Q: The target is the DUF1610 domain-containing protein from Archaea.
Target sequence: MSSIAEREPVIIDSSTPPLCSSCGKVIEPYSRAVRFTCPNCGKTRIWRCEKCRKLGALYRCPSCGFEGP
Starting binder: GIEHWRVLDEYGNNVILFLDNDRRLRIQIEHPDGGAMRMRLISASPAEARAALDEFRRLVEAEDYDAALRFIADLMAAHPGDPEYYESPQ

Predicted structure:
């Protein structure tokens, strides 16, 4: 993997990577992130990265506006 | 913002008491491995919810974490039929 042959990123898996609902960063594989369905409306999956989870940063459901720590 | 207060239990879970956007009292418990999340919606009047959050805050600010955890346990025991949400990350 020492050569740089590609000029543009190759998205192999999906065009919708999981993003932290609190900070917006991509959720890395094998991280200690959590995922749960919005406990208020049940319609949206919410991801929180480990950093935001430990800091108590707020999350917000995009469907119903529910916020939690 | 969402007014909330947090303690760690003996297993390292975050135990959080907060008022949601609709001023309803909720207990949120997050497991140490980043896996499951549990939440209880506590059936309380607005005055009771405010009093509970203020008492929990007082205990946390006093660093009396054993009392804060007992307060949460007592609160849940007083509301055994209240809705509970549980989500595993599997």
């Amino acid at each position: 993997m020492s050569s740089i042959a590609e000029r543009e990123p190759v998205i192999i898996d999906s065009s919708t990577p999981p993003l932290c609902s609190s900070c917006g960063k991509v959720i890395e594989p094998y991280s200690r992130a959590v995922r749960f369905t919005c406990p208020n409306c049940g319609k949206t999956r919410i991801w929180r990265c480990e950093k935001c989870r430990k800091l108590g940063a707020l999350y917000r459901c995009p469907s119903c506006g529910f916020e939690g720590p | 913002g969402i007014e909330h207060w947090r303690v760690l239990d003996e297993y390292g879970n975050n135990v959080i008491l907060f008022l949601d956007n609709d001023r309803r009292l909720r207990i949120q418990i997050e497991h140490p491995d980043g896996g499951a999340m549990r939440m209880r919606l506590i059936s309380a009047s607005p005055a009771e919810a405010r009093a509970a959050l203020d008492e929990f805050r007082r205990l946390v600010e006093a660093e009396d974490y054993d009392a804060a955890l007992r307060f949460i346990a007592d609160l849940m025991a007083a509301h055994p039929g209240d809705p509970e949400y549980y989500e595993s990350p599997q």
Every structure here, and every effect on binding, was computed by a structure prediction model that scores the interface; none was measured. The starting binder is the first baseline. What is the Phe18Tyr/Arg26Glu/Glu87Leu variant, with edits in strand 2, strand 3 and the C-terminal loop, predicted to do to the strength of the complex?

A: Weaken it. In the baseline, the binder's Phe18 lies against the target's Phe66, Gly68 and Pro69, Arg26 also rests on Phe66, and Glu87 touches Phe36. The variant's modelled pose is too uncertain to show what replaces these contacts. One possible reason is that Tyr18 brings a polar hydroxyl to a largely nonpolar patch, but three edits came together and none can be blamed alone. The baseline stays.

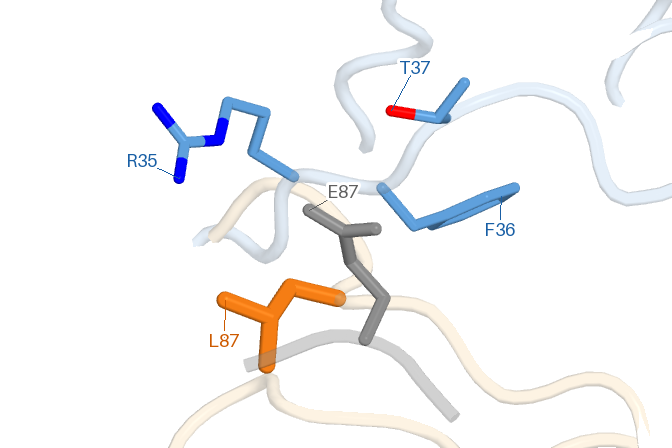
Close-up of Glu87Leu, with the old side chain in gray, the new one in orange and the target's Arg35, Phe36 and Thr37 in blue. Only one of the repeated predictions is pictured each time, with dashes for its possible hydrogen bonds; the text goes by what most predictions agree on, which may be fewer bonds.

Q: Does Arg24Ile, in strand 3, strengthen or weaken the predicted complex with the target?

A: It weakens it, according to the model. Arg24 hydrogen-bonds to the target's Asn40. Isoleucine's side chain cannot hydrogen-bond, so losing that partner probably accounts for some of the drop, though the new pose is not reliable enough to confirm it. As the only edit, Arg24Ile does own this result. The baseline keeps Arg24.

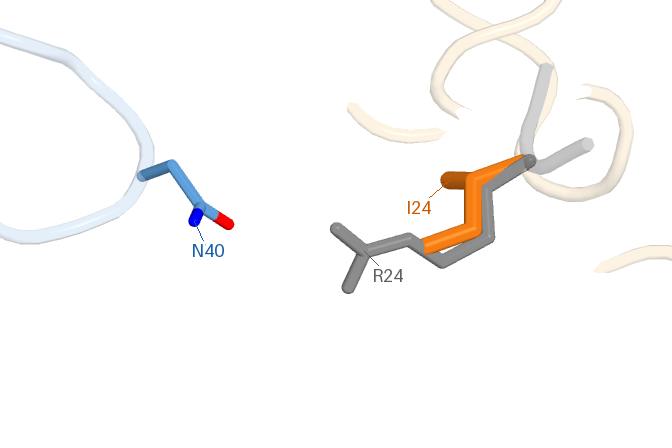
Close-up of Arg24Ile, with the target's Asn40.

Q: Might the Ile2Phe/Arg24Trp/Tyr85Phe variant, changing the N-terminal loop, strand 3 and the C-terminal loop, be expected to bind the target more poorly?

A: Yes, poorer binding is expected. In the baseline, Ile2 packs against the target's Leu58 and Glu67, Arg24 bonds to Asn40, and Tyr85 rests on Pro39 while its side chain hydrogen-bonds to the backbone of Thr37. Phenylalanine lacks tyrosine's hydroxyl, so Phe85 cannot keep that last bond, which may contribute. The uncertain pose leaves the three effects tangled, and none of the edits is carried forward.

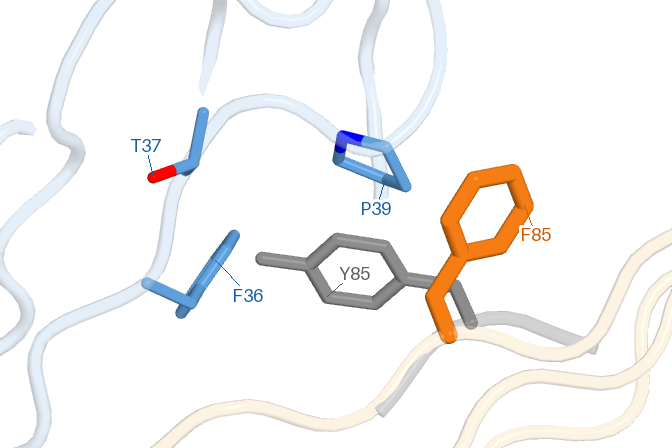
Close-up of Tyr85Phe, with the target's Phe36, Thr37 and Pro39.

Q: Ile2Val/Asp82Ala, both in loops: keep or toss, binding-wise?

A: Either; predicted binding is about the same. Val2 still packs against the target's Leu58 and Glu67, as Ile2 does, and residue 82 has no steady contact with the target before or after. The backbones of the binder's His31 and Pro32 gain hydrogen bonds to Arg53, without a visible payoff. Valine is only slightly smaller than isoleucine and just as nonpolar, which plausibly explains why so little changes. The baseline stays as it was.

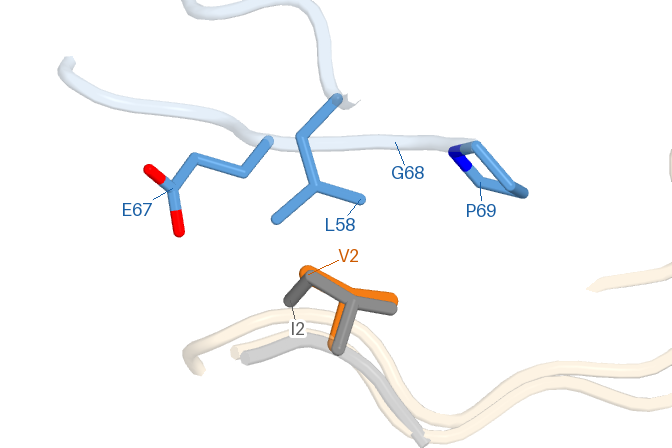
Close-up of Ile2Val, with the target's Leu58, Glu67, Gly68 and Pro69.

Q: What is Arg26Phe, in strand 3, predicted to do to the strength of the complex?

A: Weaken it. Arg26 lies against the target's Phe66, and an aromatic replacement might have seemed a natural partner for that ring. The model gives no trustworthy pose for the variant, so the contacts don't say why it falls short. Arg26 stays in the baseline.

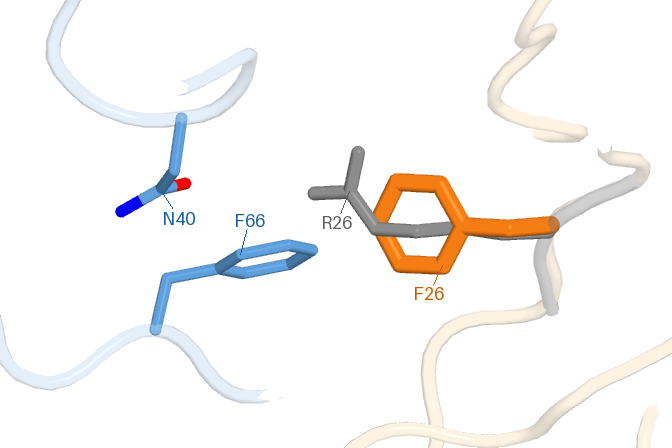
Close-up of Arg26Phe, with the target's Asn40 and Phe66.

Q: Does Arg24Val/Glu30Gly/Tyr85Trp, two edits in strand 3 and one in the C-terminal loop, strengthen or weaken the predicted complex?

A: It is predicted to weaken it. Before the edits, Arg24 bonds to the target's Asn40, Glu30 forms a salt bridge with Arg48, and Tyr85 contacts Pro39 and the backbone of Thr37. Glycine has no side chain with which to answer Arg48's positive charge, a likely part of the loss. The share of each edit can't be separated, and the pose is unclear. The baseline is unchanged.

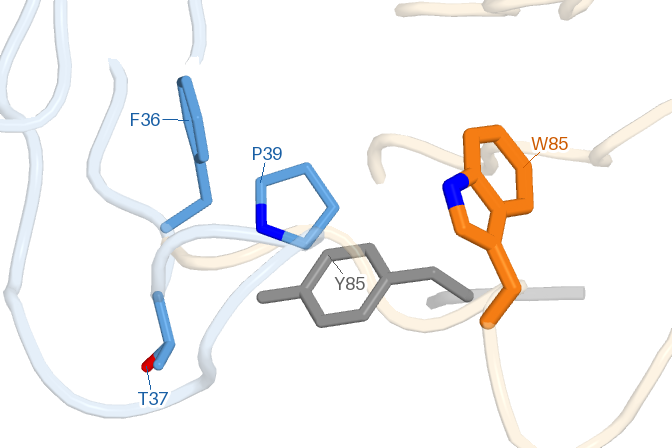
Close-up of Tyr85Trp, with the target's Phe36, Thr37 and Pro39.

Q: Might the Arg6Met/Arg38Phe/Glu87Pro variant, with edits in strand 1, strand 4 and the C-terminal loop, be expected to bind more poorly?

A: No; it is predicted to bind better. Arg6's side chain gives up its hydrogen bond to the backbone of the target's Lys54, and Met6 makes only light contact with Arg53 and Lys54. Arg38 had no steady contact, whereas Phe38 packs against Phe36 and Pro39. Pro87 leaves Phe36 and grazes Arg35.

The binder also shifts. Arg26 gains a hydrogen bond to the backbone of Pro39, Glu30 adds a salt bridge with Arg53, and His31's backbone bonds to Arg53. In exchange, Arg24 loses Asn40, Met37 loses Phe36 and Met39 loses Pro39. The new nonpolar contact at Phe38 may help, but the three edits share the credit. All three enter the baseline.

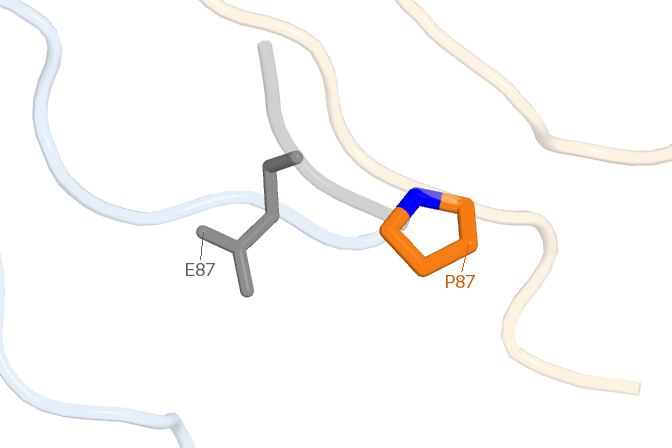
Close-up of Glu87Pro, with no target residue near enough to be drawn.

Q: On this new baseline, Met6Arg/Asp22Asn/Phe38Glu, in strand 1, a loop and strand 4: keep or toss, binding-wise?

A: Toss; binding is predicted to be far worse. Met6 touches the target's Arg53 and Lys54 only lightly, Asp22 has no steady contact, and Phe38 packs against Phe36 and Pro39. Glu38 would set a charge against that nonpolar pair, a plausible source of trouble. Still, the edits were not tried apart, and the pose is too doubtful to settle it. Met6, Asp22 and Phe38 remain.

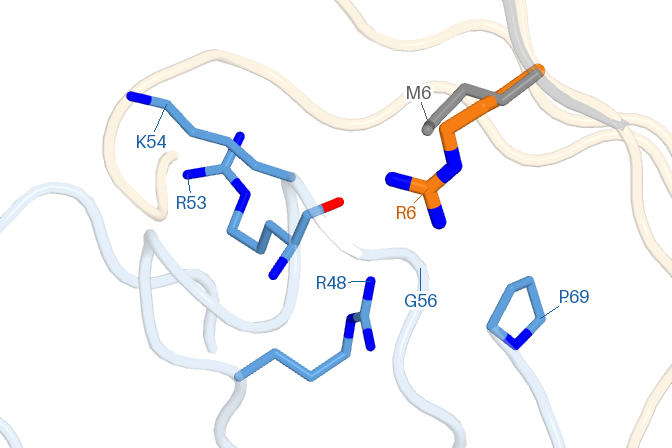
Close-up of Met6Arg, with the target's Arg48, Arg53, Lys54, Gly56 and Pro69.

Q: What is Glu30Trp, in strand 3, predicted to do to the strength of the complex?

A: Weaken it greatly. In the baseline, Glu30 forms salt bridges with two target arginines, Arg48 and Arg53, and packs against the second. Tryptophan has no negative charge to offer them, which likely explains much of the fall, although the resulting pose is uncertain. This is a single edit, so the loss belongs to position 30. Glu30 stays.

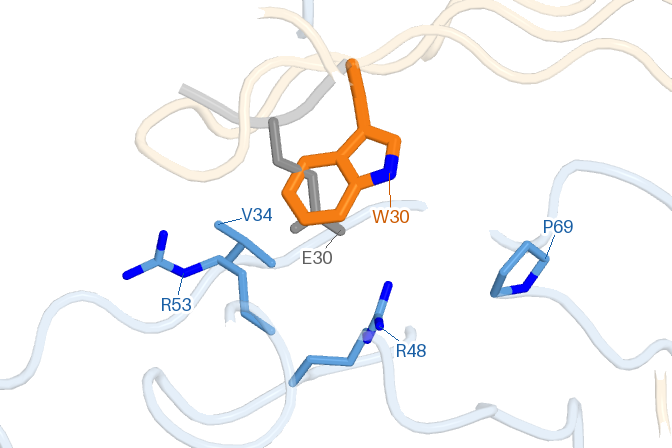
Close-up of Glu30Trp, with the target's Val34, Arg48, Arg53 and Pro69.

Q: Does Asp20Met/Glu84Pro, in strand 2 and the C-terminal loop, strengthen or weaken the predicted complex?

A: It is predicted to weaken it greatly. Asp20 packs against the target's Phe66, and Glu84 makes slight contact with Pro39. Met20 is nonpolar and might have been thought to suit Phe66, so these contacts alone don't explain the size of the loss. The pose is unreliable, and the two edits can't be told apart. Neither is adopted.

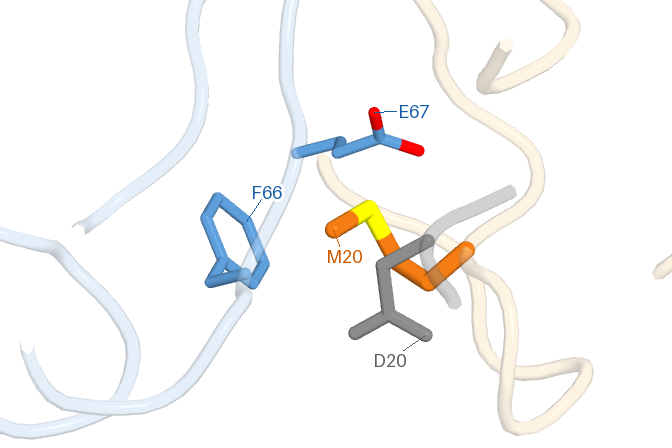
Close-up of Asp20Met, with the target's Phe66 and Glu67.

Q: Might the Asn21Asp/Arg26Trp/Asp33Arg variant, with edits in a loop, strand 3 and another loop, be expected to bind more poorly?

A: Yes, much poorer binding is expected. Asn21 packs against the target's Phe66 and Glu67, and its side chain hydrogen-bonds to the backbones of Gly65 and Glu67. Arg26 touches Phe66 and bonds to the backbone of Pro39, while Asp33 forms a salt bridge with the target's Arg32. Arg33 would turn that attraction into repulsion, a likely contributor. With three edits and no dependable pose, Trp26 cannot be judged here. The baseline holds.

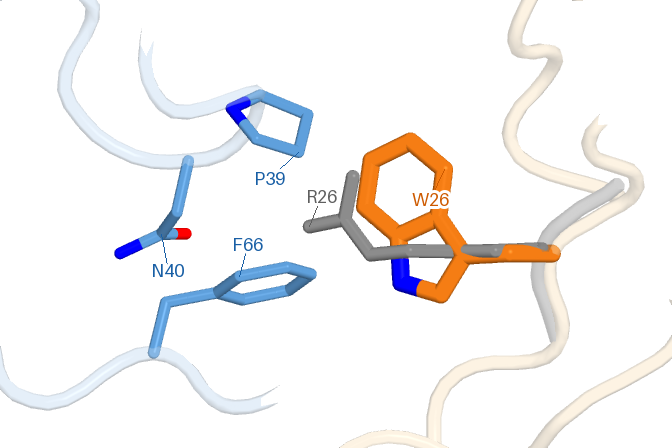
Close-up of Arg26Trp, with the target's Pro39, Asn40 and Phe66.

Q: Glu30Trp/Tyr86Ile, in strand 3 and the C-terminal loop: keep or toss, binding-wise?

A: Toss; predicted binding is far worse. Glu30Trp alone already brings a large predicted loss, and here too it removes the negative charge facing the target's Arg48 and Arg53. Tyr86 packs against Phe36 and Thr37 and hydrogen-bonds to Thr37, a bond isoleucine's side chain cannot make. Whether Tyr86Ile adds to the damage isn't shown. Both original residues stay in the baseline.

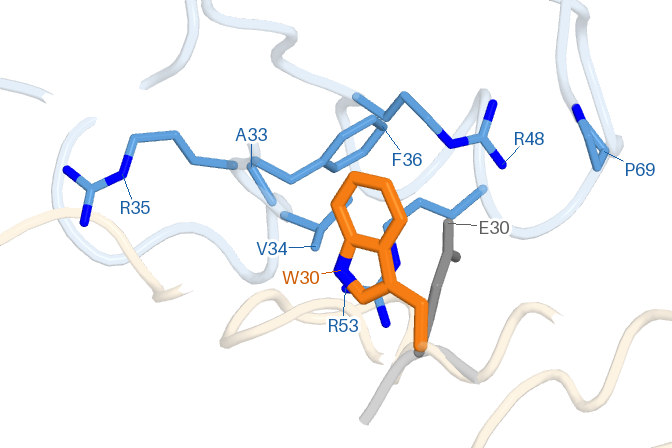
Close-up of Glu30Trp, with the target's Ala33, Val34, Arg35, Phe36, Arg48, Arg53 and Pro69.

Q: What is Leu8Asp, in strand 1, predicted to do to the strength of the complex?

A: Strengthen it. Neither Leu8 nor Asp8 has a steady contact with the target, so any benefit is indirect. The binder shifts: Asn14 gains a hydrogen bond to Arg53, Gln28 packs against Tyr59, and Glu30 packs against Val34. Against that, Asp20 and Asn21 lose their packing on Phe66, and Arg26 loses its bond to the backbone of Pro39. The contacts don't show why an aspartate at position 8 brings this about. Asp8 joins the baseline.

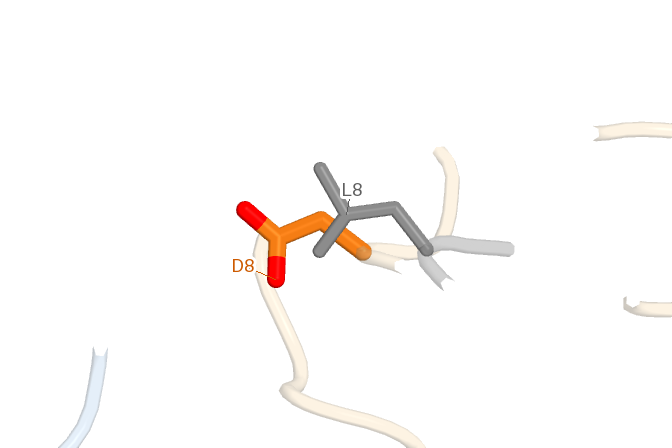
Close-up of Leu8Asp, with no target residue near enough to be drawn.

Q: With Asp8 in place, does Asn14Ala/Glu30Asp/Ala36Phe, in strands 2, 3 and 4, strengthen or weaken the predicted complex?

A: It is predicted to weaken it greatly. Ala14 loses the hydrogen bond to the target's Arg53. Asp30 keeps the negative charge but only skims Arg53, losing the salt bridge with Arg48 and the packing on Val34. Phe36 of the binder, for all its size, touches the target's Val34 and Arg35 as lightly as Ala36 did. Aspartate is shorter than glutamate, which may be why it falls short of Arg48. The three edits still share the result, and none is kept.

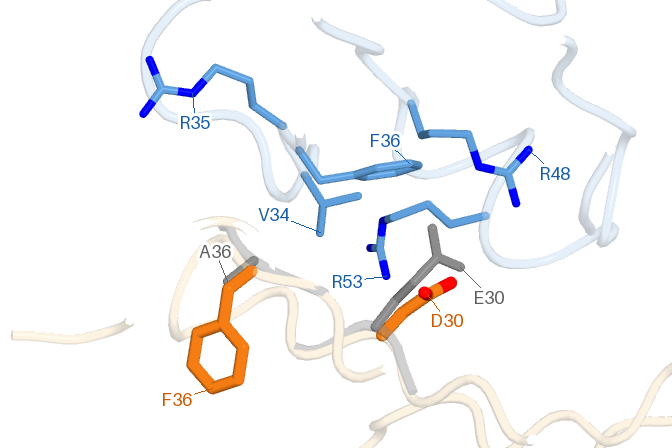
Close-up of Glu30Asp and Ala36Phe, with the target's Val34, Arg35, Phe36, Arg48 and Arg53.

Q: Might the Met6Pro/Phe18Leu/Asp33Ser variant, in strand 1, strand 2 and a loop, be expected to bind more poorly?

A: Yes, much poorer binding is expected. Met6 lightly touches the target's Arg53, Lys54, Leu55 and Gly56; Phe18 packs against Phe66, Gly68 and Pro69; Asp33 forms a salt bridge with Arg32. Serine is uncharged and cannot maintain that salt bridge, one likely cost among others. The pose is too uncertain to divide the blame. The baseline remains.

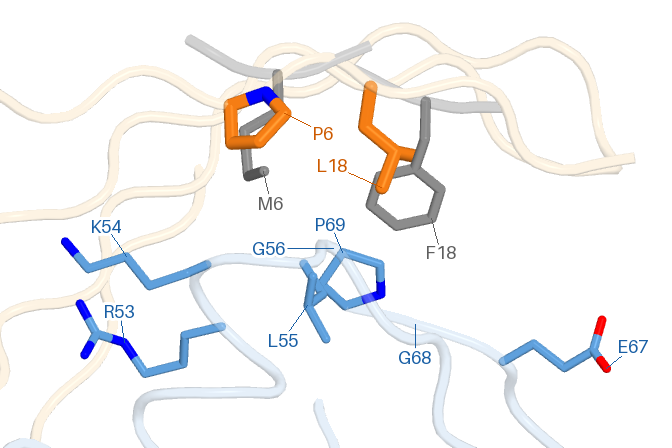
Close-up of Phe18Leu and Met6Pro, with the target's Arg53, Lys54, Leu55, Gly56, Glu67, Gly68 and Pro69.

Q: Asp20Gly/Ala36Leu, in strands 2 and 4: keep or toss, binding-wise?

A: Toss; binding is predicted to worsen. Leu36 does gain packing on the target's Phe36, and in the shifted pose His4 bonds to the backbone of Gly56 while Asn21 and Asp22 pack against Phe66. But Gln28 loses both its hydrogen bond and its packing on Tyr59, and Pro32 leaves Arg32. Losing Gln28's contacts may outweigh the gains, though the pair of edits can't be separated. Asp20 and Ala36 stay.

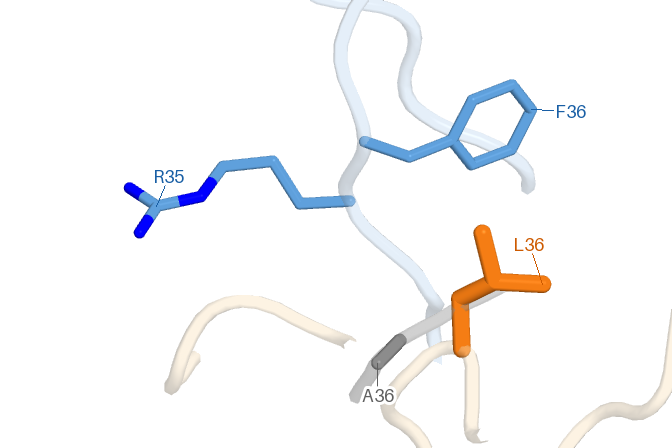
Close-up of Ala36Leu, with the target's Arg35 and Phe36.

Q: What is Arg26Trp/His31Lys, both in strand 3, predicted to do to the strength of the complex?

A: Strengthen it. Arg26 packs only against the target's Phe66, whereas Trp26 covers both Phe66 and Pro39. Lys31 touches Val34 and Arg53 lightly, where His31 grazed Val34 alone. Elsewhere, Asp20 regains Phe66, Arg24 regains its bond to Asn40, and Glu30 again bridges Arg53; Asn14 and Pro32 lose Arg53, and Pro32 also loses Arg32. Tryptophan's large aromatic surface probably suits the nonpolar pair, but the edits were not tested apart. Both enter the baseline.

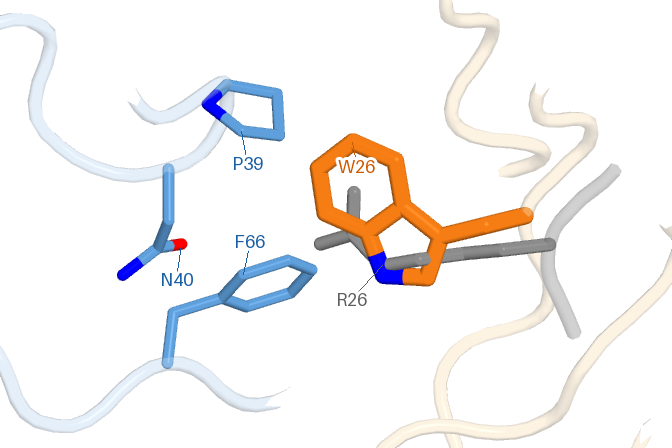
Close-up of Arg26Trp, with the target's Pro39, Asn40 and Phe66.

Q: Does Ser88Asn, in the C-terminal loop, strengthen or weaken the predicted complex?

A: It does neither, as far as the model can tell. Ser88 grazes the target's Arg35, and Asn88 grazes Arg35 and Thr37. Exchanging one small polar residue for another at the edge of the contact probably alters too little to matter. The baseline keeps Ser88.

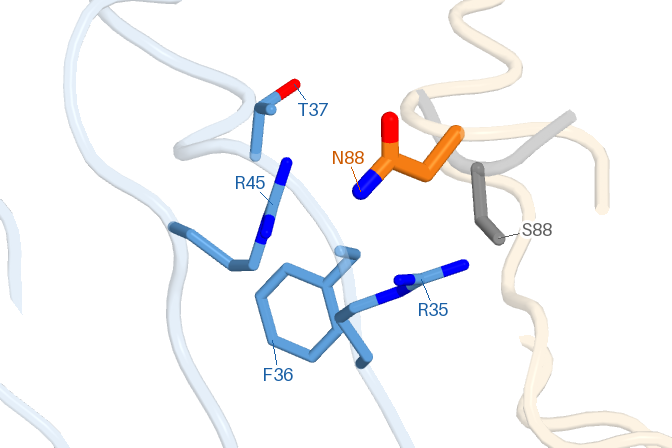
Close-up of Ser88Asn, with the target's Arg35, Phe36, Thr37 and Arg45.

Q: Which design is the best overall?

A: The one carrying Arg6Met, Leu8Asp, Arg26Trp, His31Lys, Arg38Phe and Glu87Pro. It is predicted to bind far better than the starting binder, with a confidently modelled interface.
Final binder: GIEHWMVDDEYGNNVILFLDNDRRLWIQIEKPDGGAMFMRLISASPAEARAALDEFRRLVEAEDYDAALRFIADLMAAHPGDPEYYPSPQ

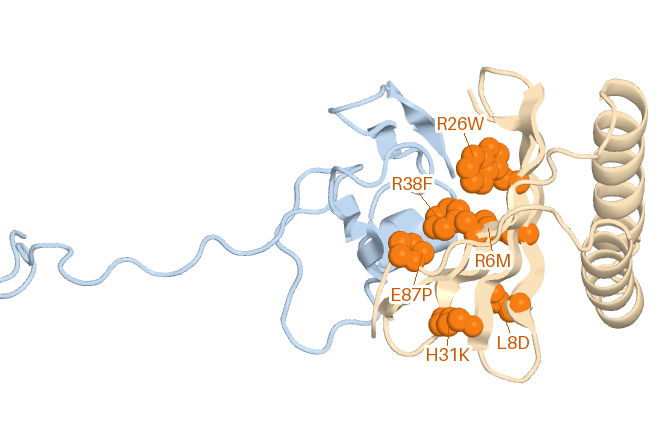
The whole final complex, with the target in pale blue, the binder in pale orange and the side chains that differ from the start as orange spheres.

Q: So what does this target want from a binder?

A: The predictions favor nonpolar side chains over its nonpolar patches and well-placed polar ones between them. The binder's Phe18 covers the target's Phe66, Gly68 and Pro69; Tyr and Leu there appear only in losing combinations. Ile2 sits on Leu58 and Glu67, where Val seems to serve equally well. Phe38 meets Phe36 and Pro39, and a charge there looks risky.

At position 26, Trp spans Pro39 and Phe66 in the best design, but it also appears in a losing combination, and Phe alone weakened the original binder. Being aromatic is therefore not enough.

Position 30 calls most clearly for Glu, facing Arg48 and Arg53: Trp alone is predicted to be very costly, and Gly and Asp fare badly in combinations. Arg24 is favored for Asn40, since Ile alone is predicted to weaken binding, although one improved design did without that bond. Gln28, which reaches Tyr59 and the backbone of Pro69, seems worth preserving. So does an acidic residue at 33, near Arg32, though that evidence comes only from combined edits.

What to avoid, on these predictions, is removing the negative charge facing the arginines, or adding bulk at position 36 in the hope that size alone will help. Leu8Asp adds a caution: a residue without steady contact can still matter, for reasons the contacts don't reveal.